The target is a MarR family transcriptional regulator from Bacillota. Its site is mostly helical, with hydrophobic side chains lying among charged and polar ones.

Target sequence: MSDLKFKEINLQKGQFTFLTRICENQGTNQIDLSNLLKVDKTTTTKAIQKLIEAGYIEKKRDDIDKRMWRLYPKEKALKTYTFIIEEENRNIQACINNFSEEEKKLVSKLIKKMRKNIENDWKEIKNF

The starting design is a three-helix minibinder of 92 residues: SDSDSRKRFLKILENGIKGAENAMKFIKKLGKKGGGSSSASAAAAVILLSILAAAREAKRELKKSNKDVDIEEIYAAVADKMERYEREIMNS

Here is the predicted structure of the unmutated complex.
């Protein structure tokens, strides 16, 4: 259990993913977030509402396109993001501390291959 | 249908788990062949095991209850974890 996550305390596991992407892409919108994560707009809308209700993010109408809502992290989200992501990054770096550059490339490539295989099958299910 | 999508996603997770296991075996073979640092092979296996543990937990959650589990959120969490490991490994 090296991966302590605040989302297990206050958030469902899937909602943490939306939180971190909003922190990394401040001012994003629901459509771009759904496309980035390859999930339905309904799923994104539900996750955003739960994050708003829990005080993690806020939604602001776009100044130019009034039909668009932009998503911004509140301080609570940025603090949670920092704790969880910095811990995860430290754990990853500790695991690869003595890796050569070639070993890092190999492991990263294998993980990417696994992710792409899963993504391809997922797209067939969701027609993305 | 949602029931069909759940079954297909469970199969995806099972195949992903098999893929991670095969990747670990491949890395272990490279460590033996090289006669070099087995710690790098072990550390790579630890990273893959962490991803595998997340996938296995997702599989258990899908099997327990339809009402409390969103397959979209599970997919997003697993895919995001893999992508973050990919980036952070190359970030040093």
């Amino acid at each position: 259990m090296s991966d302590l996550k605040f989302k297990e305390i206050n958030l469902q596991k899937g909602q943490f993913t939306f939180l971190t992407r909003i922190c990394e892409n401040q001012g994003t919108n629901q459509i771009d977030l759904s496309n980035l994560l390859k999930v339905d707009k309904t799923t994104t809308t539900k996750a955003i509402q739960k994050l708003i209700e829990a005080g993690y993010i806020e939604k602001k109408r776009d100044d130019i396109d009034k039909r668009m809502w932009r998503l911004y992290p509140k301080e609570k989200a940025l603090k949670t993001y920092t704790f969880i992501i910095e811990e995860e990054n430290r754990n990853i770096q500790a695991c690869i501390n003595n890796f050569s550059e070639e070993e890092k490339k190999l492991v990263s490539k294998l993980i990417k291959k696994m992710r792409k295989n899963i993504e391809n099958d997922w797209k067939e299910i969701k027609n993305f | 249908s949602d029931s069909d999508s759940r079954k297909r996603f469970l199969k995806i997770l099972e195949n992903g788990i098999k893929g991670a296991e095969n990747a670990m075996k491949f890395i272990k073979k490279l460590g033996k062949k090289g006669g070099g640092s087995s710690s790098a092979s072990a550390a790579a296996a630890v990273i893959l095991l962490s991803i595998l543990a997340a996938a296995r937990e997702a599989k258990r959650e899908l099997k327990k209850s339809n009402k409390d589990v969103d397959i979209e959120e599970i997919y997003a969490a697993v895919a995001d974890k893999m992508e973050r490991y990919e980036r952070e490994i190359m970030n040093s």

All structures and outcomes here are computed predictions, with no experimental check. Each design is compared with the template, the best design so far, and mutations are always in the binder.

What does A76→E do in helix 3, where the alanine grazes target T17, L37 and V39? Predicted binding is weaker, and the template stays. The glutamate packs against all three residues, probably at the cost of placing a charge beside two hydrophobic side chains.

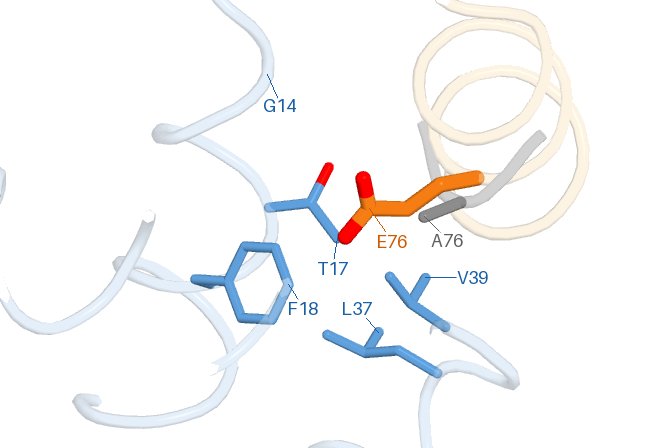
A76→E near target T17, L37 and V39, with the old side chain gray, the new one orange and target residues blue. Throughout, dashed lines are the polar contacts of just the one model drawn; only those that persist from model to model count as bonds in the text.

How does S5→D + D80→S fare? S5 in helix 1 brushes target I125, while D80 in helix 3 rests on target T17 and forms a salt bridge with R21. Predicted affinity rises, and this design becomes the template. D5 packs against target I125, S80 gives up the bridge, and binder Y75 and A76 gain contacts with target K38 and L37, respectively. The added packing may help, but neither mutation can be credited alone.

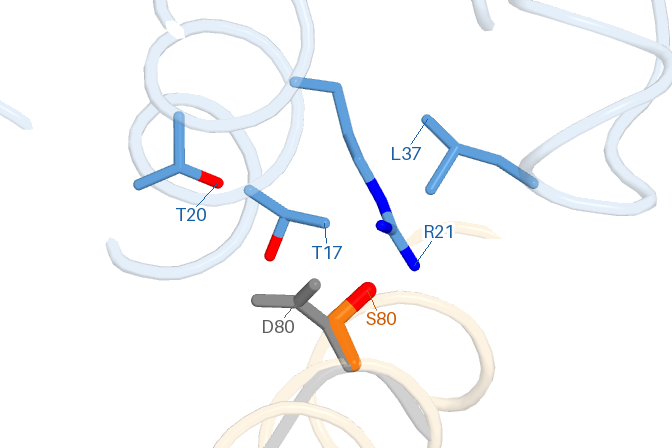
D80→S near target T17, R21 and L37.

Does R8→Q matter in helix 1, where the arginine lies against target I125? Predicted binding is about the same, so R8 stays. Glutamine also packs there, suggesting that this contact needs no positive charge.

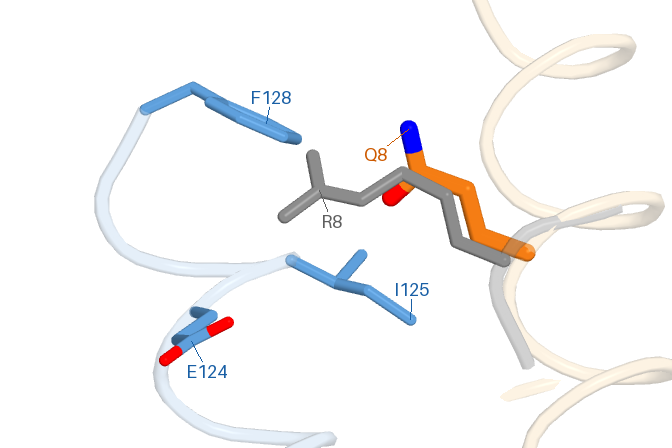
R8→Q near target E124, I125 and F128.

What follows from I12→K + Y75→L? I12 in helix 1 touches target I118, D121 and I125, and Y75 in helix 3 touches target K38, I118, E119 and W122. The predicted effect is negative, and neither mutation is kept. K12 has no stable target contact, and L75 retains only W122. Lost packing at either position could be responsible.

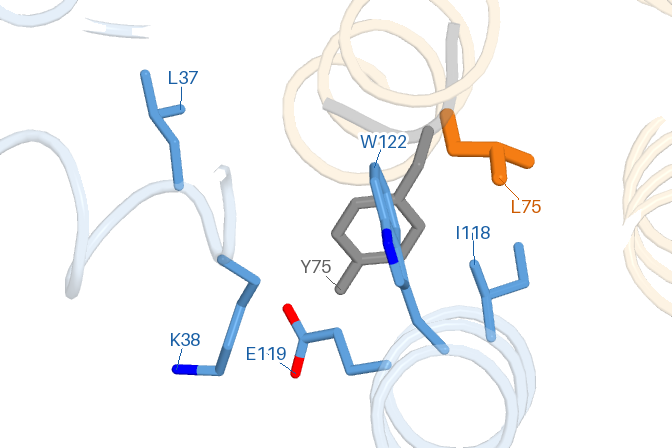
Y75→L near target K38, I118, E119 and W122.

What happens with R84→K in helix 3, where the arginine packs against target I85 and pairs with target E88? This design is expected to be a weaker binder and is set aside. Lysine trades both contacts for a hydrogen bond to target N89. The charge is unchanged, so arginine's reach and shape probably matter.

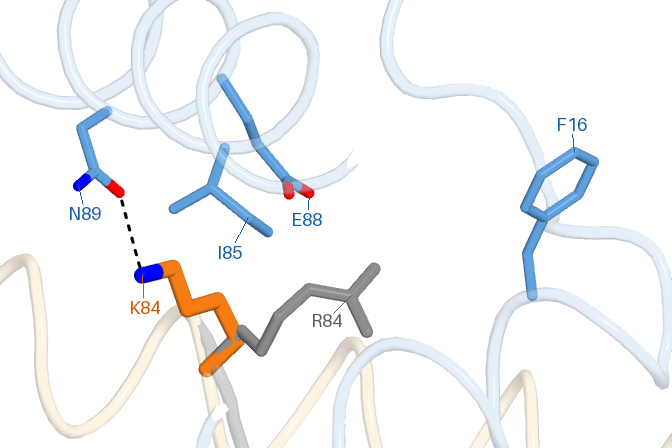
R84→K near target I85, E88 and N89.

How does helix 1 respond to F9→P + L30→F? F9 rests on target W122, and L30 just reaches target L106. Predicted affinity falls sharply, and the pair is dropped. F30 packs against L106, but P9 loses W122 and only skims target I125. Proline removes an aromatic contact and may disturb the helix, although its effect is not isolated.

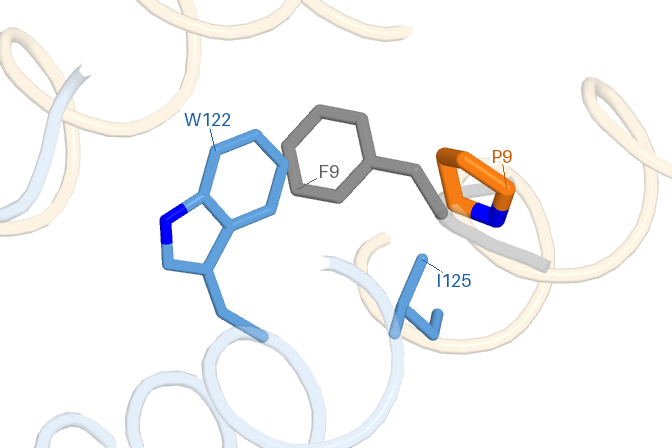
F9→P near target W122 and I125.

What comes of I71→F in helix 3, where the isoleucine sits against target W122? The mutation is expected to reduce affinity, so I71 remains. Despite its size, phenylalanine hardly meets W122, suggesting that its rigid ring fits this spot poorly.

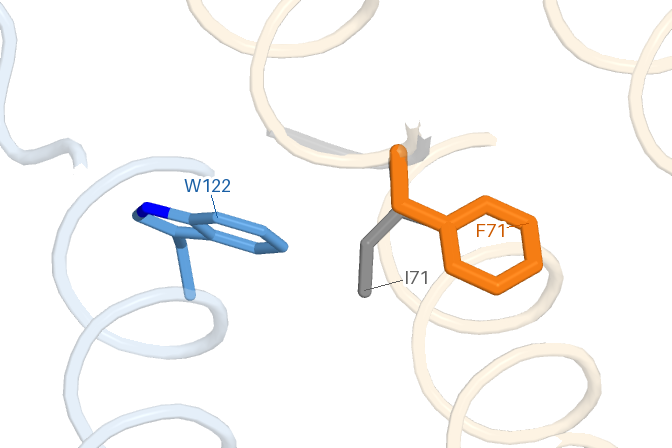
I71→F beside target W122.

What about M82→I + E86→W in helix 3? M82 contacts target I111, M114, R115 and I118. E86 touches target I111 and K112, with a salt bridge to R115 and a backbone hydrogen bond to S108. Predicted binding is much weaker, and the template stands. I82 keeps only I111 and R115, while W86 retains the packing but neither polar bond. Both losses plausibly contribute.

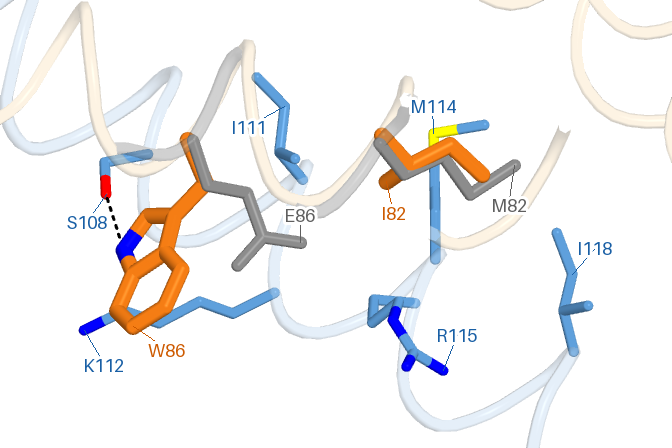
M82→I + E86→W near target S108, I111, M114, R115 and I118.

What does Y75→A do on its own, removing the ring that meets target K38, I118, E119 and W122? The predicted effect is strongly negative, and tyrosine stays. Alanine reaches only W122. This single mutation points to tyrosine's broad packing as a major support of the interface.

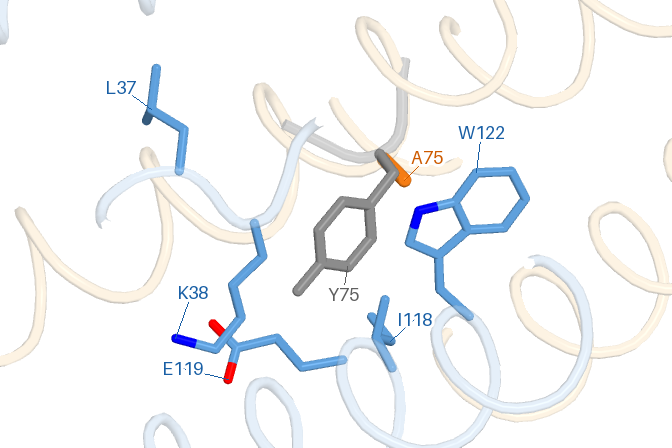
Y75→A near target K38, I118, E119 and W122.

Does V46→R make a difference in helix 2, where the valine lightly touches target C95? The design is expected to be a stronger binder and becomes the template. Arginine touches C95 just as lightly, so the contacts do not explain the gain.

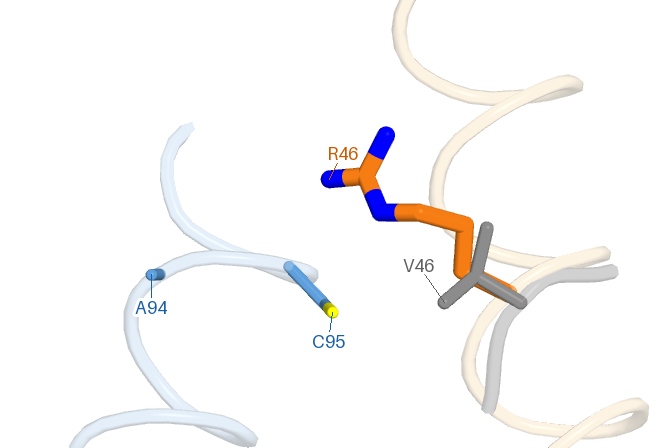
V46→R near target A94 and C95.

What is the effect of R8→L + N91→Q? R8 packs against target I125, and N91, in the binder's terminal loop, grazes target Q93. Predicted affinity is essentially unchanged, and the pair is not adopted. L8 preserves the I125 contact, while Q91 has no steady partner. Position 8 again appears tolerant.

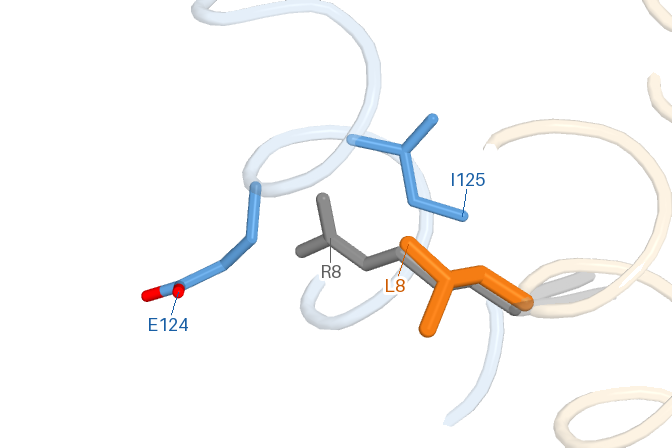
R8→L near target E124 and I125.

How does E72→R + Y75→G turn out in helix 3? E72 packs against target V39, D40, W122 and K126, hydrogen bonds to T43 and the D40 backbone, and forms a salt bridge with K126. Y75 spans target K38, I118, E119 and W122. Predicted affinity falls steeply, and both mutations are discarded. R72 pairs with D40 but brings a like charge close to K126, and G75 scarcely reaches W122. Given the alanine result, losing tyrosine could explain much of the fall, leaving the effect of R72 uncertain.

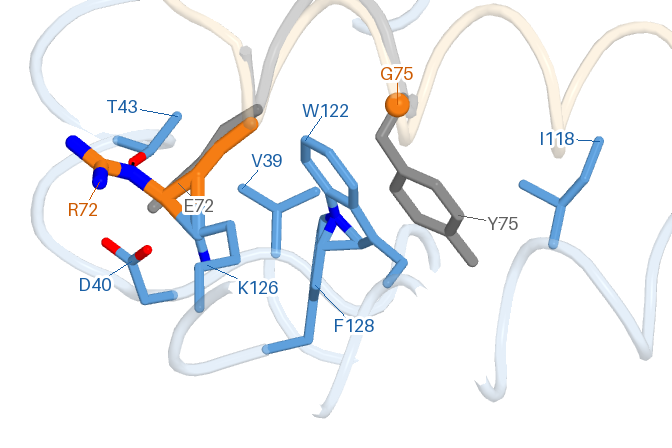
E72→R + Y75→G near target D40, I118, W122 and K126.

What does A55→L + E72→D bring? A55 in helix 2 has no stable target contact, while E72 links target V39, D40 and T43 with W122 and K126. The pair is expected to enhance affinity and joins the template. L55 brushes target I118, and D72 keeps the K126 bridge and the bond to the D40 backbone. Binder F26 and D70 gain packing against target L106 and T43, respectively. The shorter acid or the larger leucine may help seat the helices, but their roles cannot be separated.

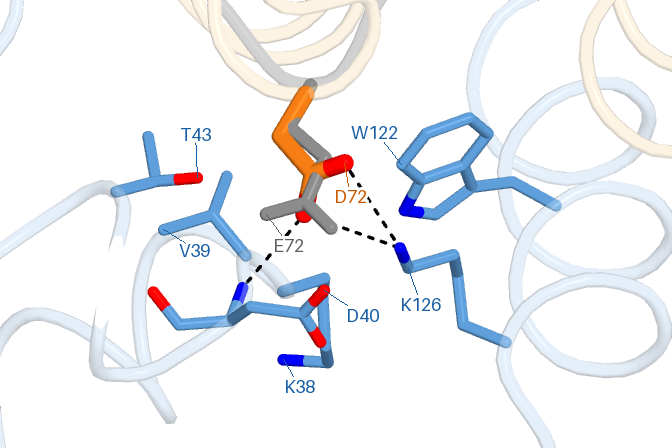
E72→D near target V39, D40, T43, W122 and K126.

How does Y75→K compare, with lysine replacing the ring against target K38, I118, E119 and W122? Predicted binding is weaker, so Y75 is retained. Lysine keeps W122 and hydrogen bonds to the backbone of target L37, but loses the other contacts. Its long chain probably replaces only part of the ring's surface.

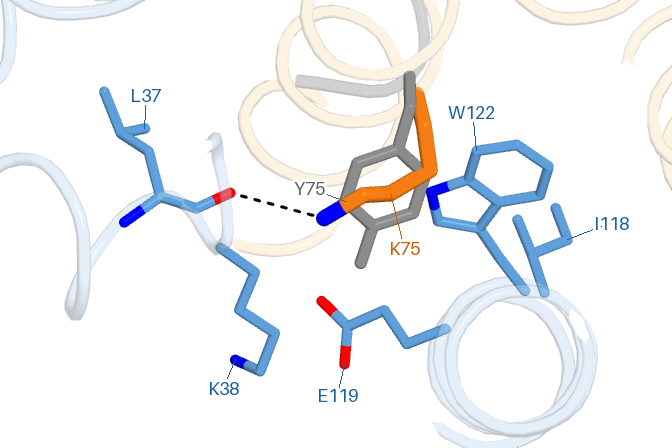
Y75→K near target L37, K38, I118 and W122.

What happens when R46→V + S80→D restores two starting residues? R46 grazes target C95, and S80 skims target T17, R21 and L37. The predicted effect is about neutral, and the template is unchanged. V46 still only grazes C95. D80 regains T17 packing and the R21 bridge, while binder R84 loses its bridge to target E88. These changes may offset each other, or neither position may matter much in this template.

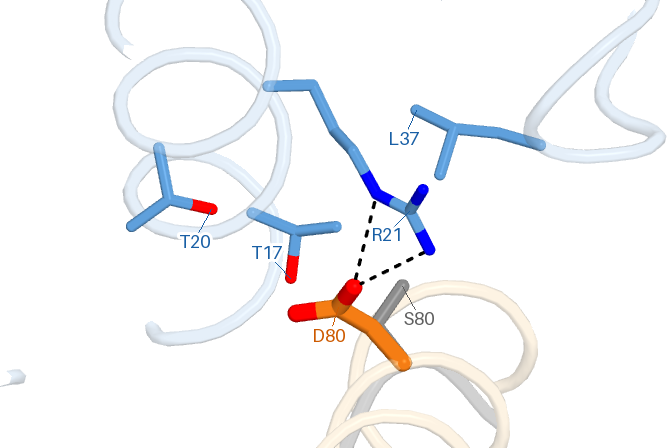
S80→D near target T17, R21 and L37.

What does I71→L do where the isoleucine meets target W122? Predicted affinity holds roughly steady, and I71 stays. Leucine maintains the packing that phenylalanine largely lost, suggesting that a medium-sized aliphatic side chain suits this position.

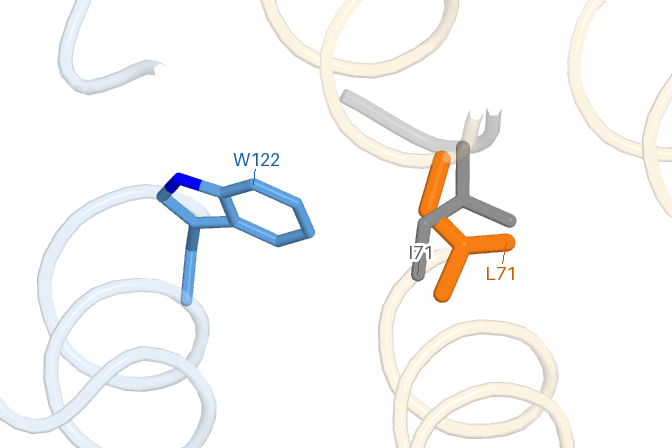
I71→L beside target W122.

The best design overall carries S5→D + V46→R + A55→L + E72→D + D80→S. Its predicted binding is much stronger than that of the starting design, and its interface is modelled with confidence.

Final sequence: SDSDDRKRFLKILENGIKGAENAMKFIKKLGKKGGGSSSASAAAARILLSILAALREAKRELKKSNKDVDIDEIYAAVASKMERYEREIMNS

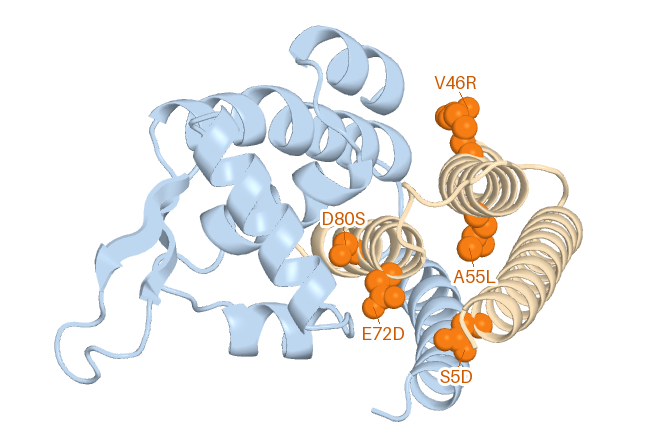
The whole final complex, with the target pale blue, the binder pale orange and side chains that differ from the start as orange spheres.

The predictions favor broad hydrophobic packing around target I118, W122 and I125. The clearest preference is for tyrosine at binder position 75, supported by isoleucine or leucine at 71. Binder F9, I12 and M82 also cover this patch, though they were changed only in paired mutations. Helix 2 adds untested nonpolar contacts with target C95, F99 and I111.

Among polar contacts, the favored designs have an acid at binder position 72 facing target K126, arginine at 84 beside target I85 and E88, and glutamate at 86 facing target R115. Binder position 8 tolerates varied side chains. The predictions argue against glutamate at 76, phenylalanine at 71, lysine at 84 and removing the ring at 75. With less certainty, they also disfavor proline at 9, lysine at 12, and isoleucine at 82 together with tryptophan at 86.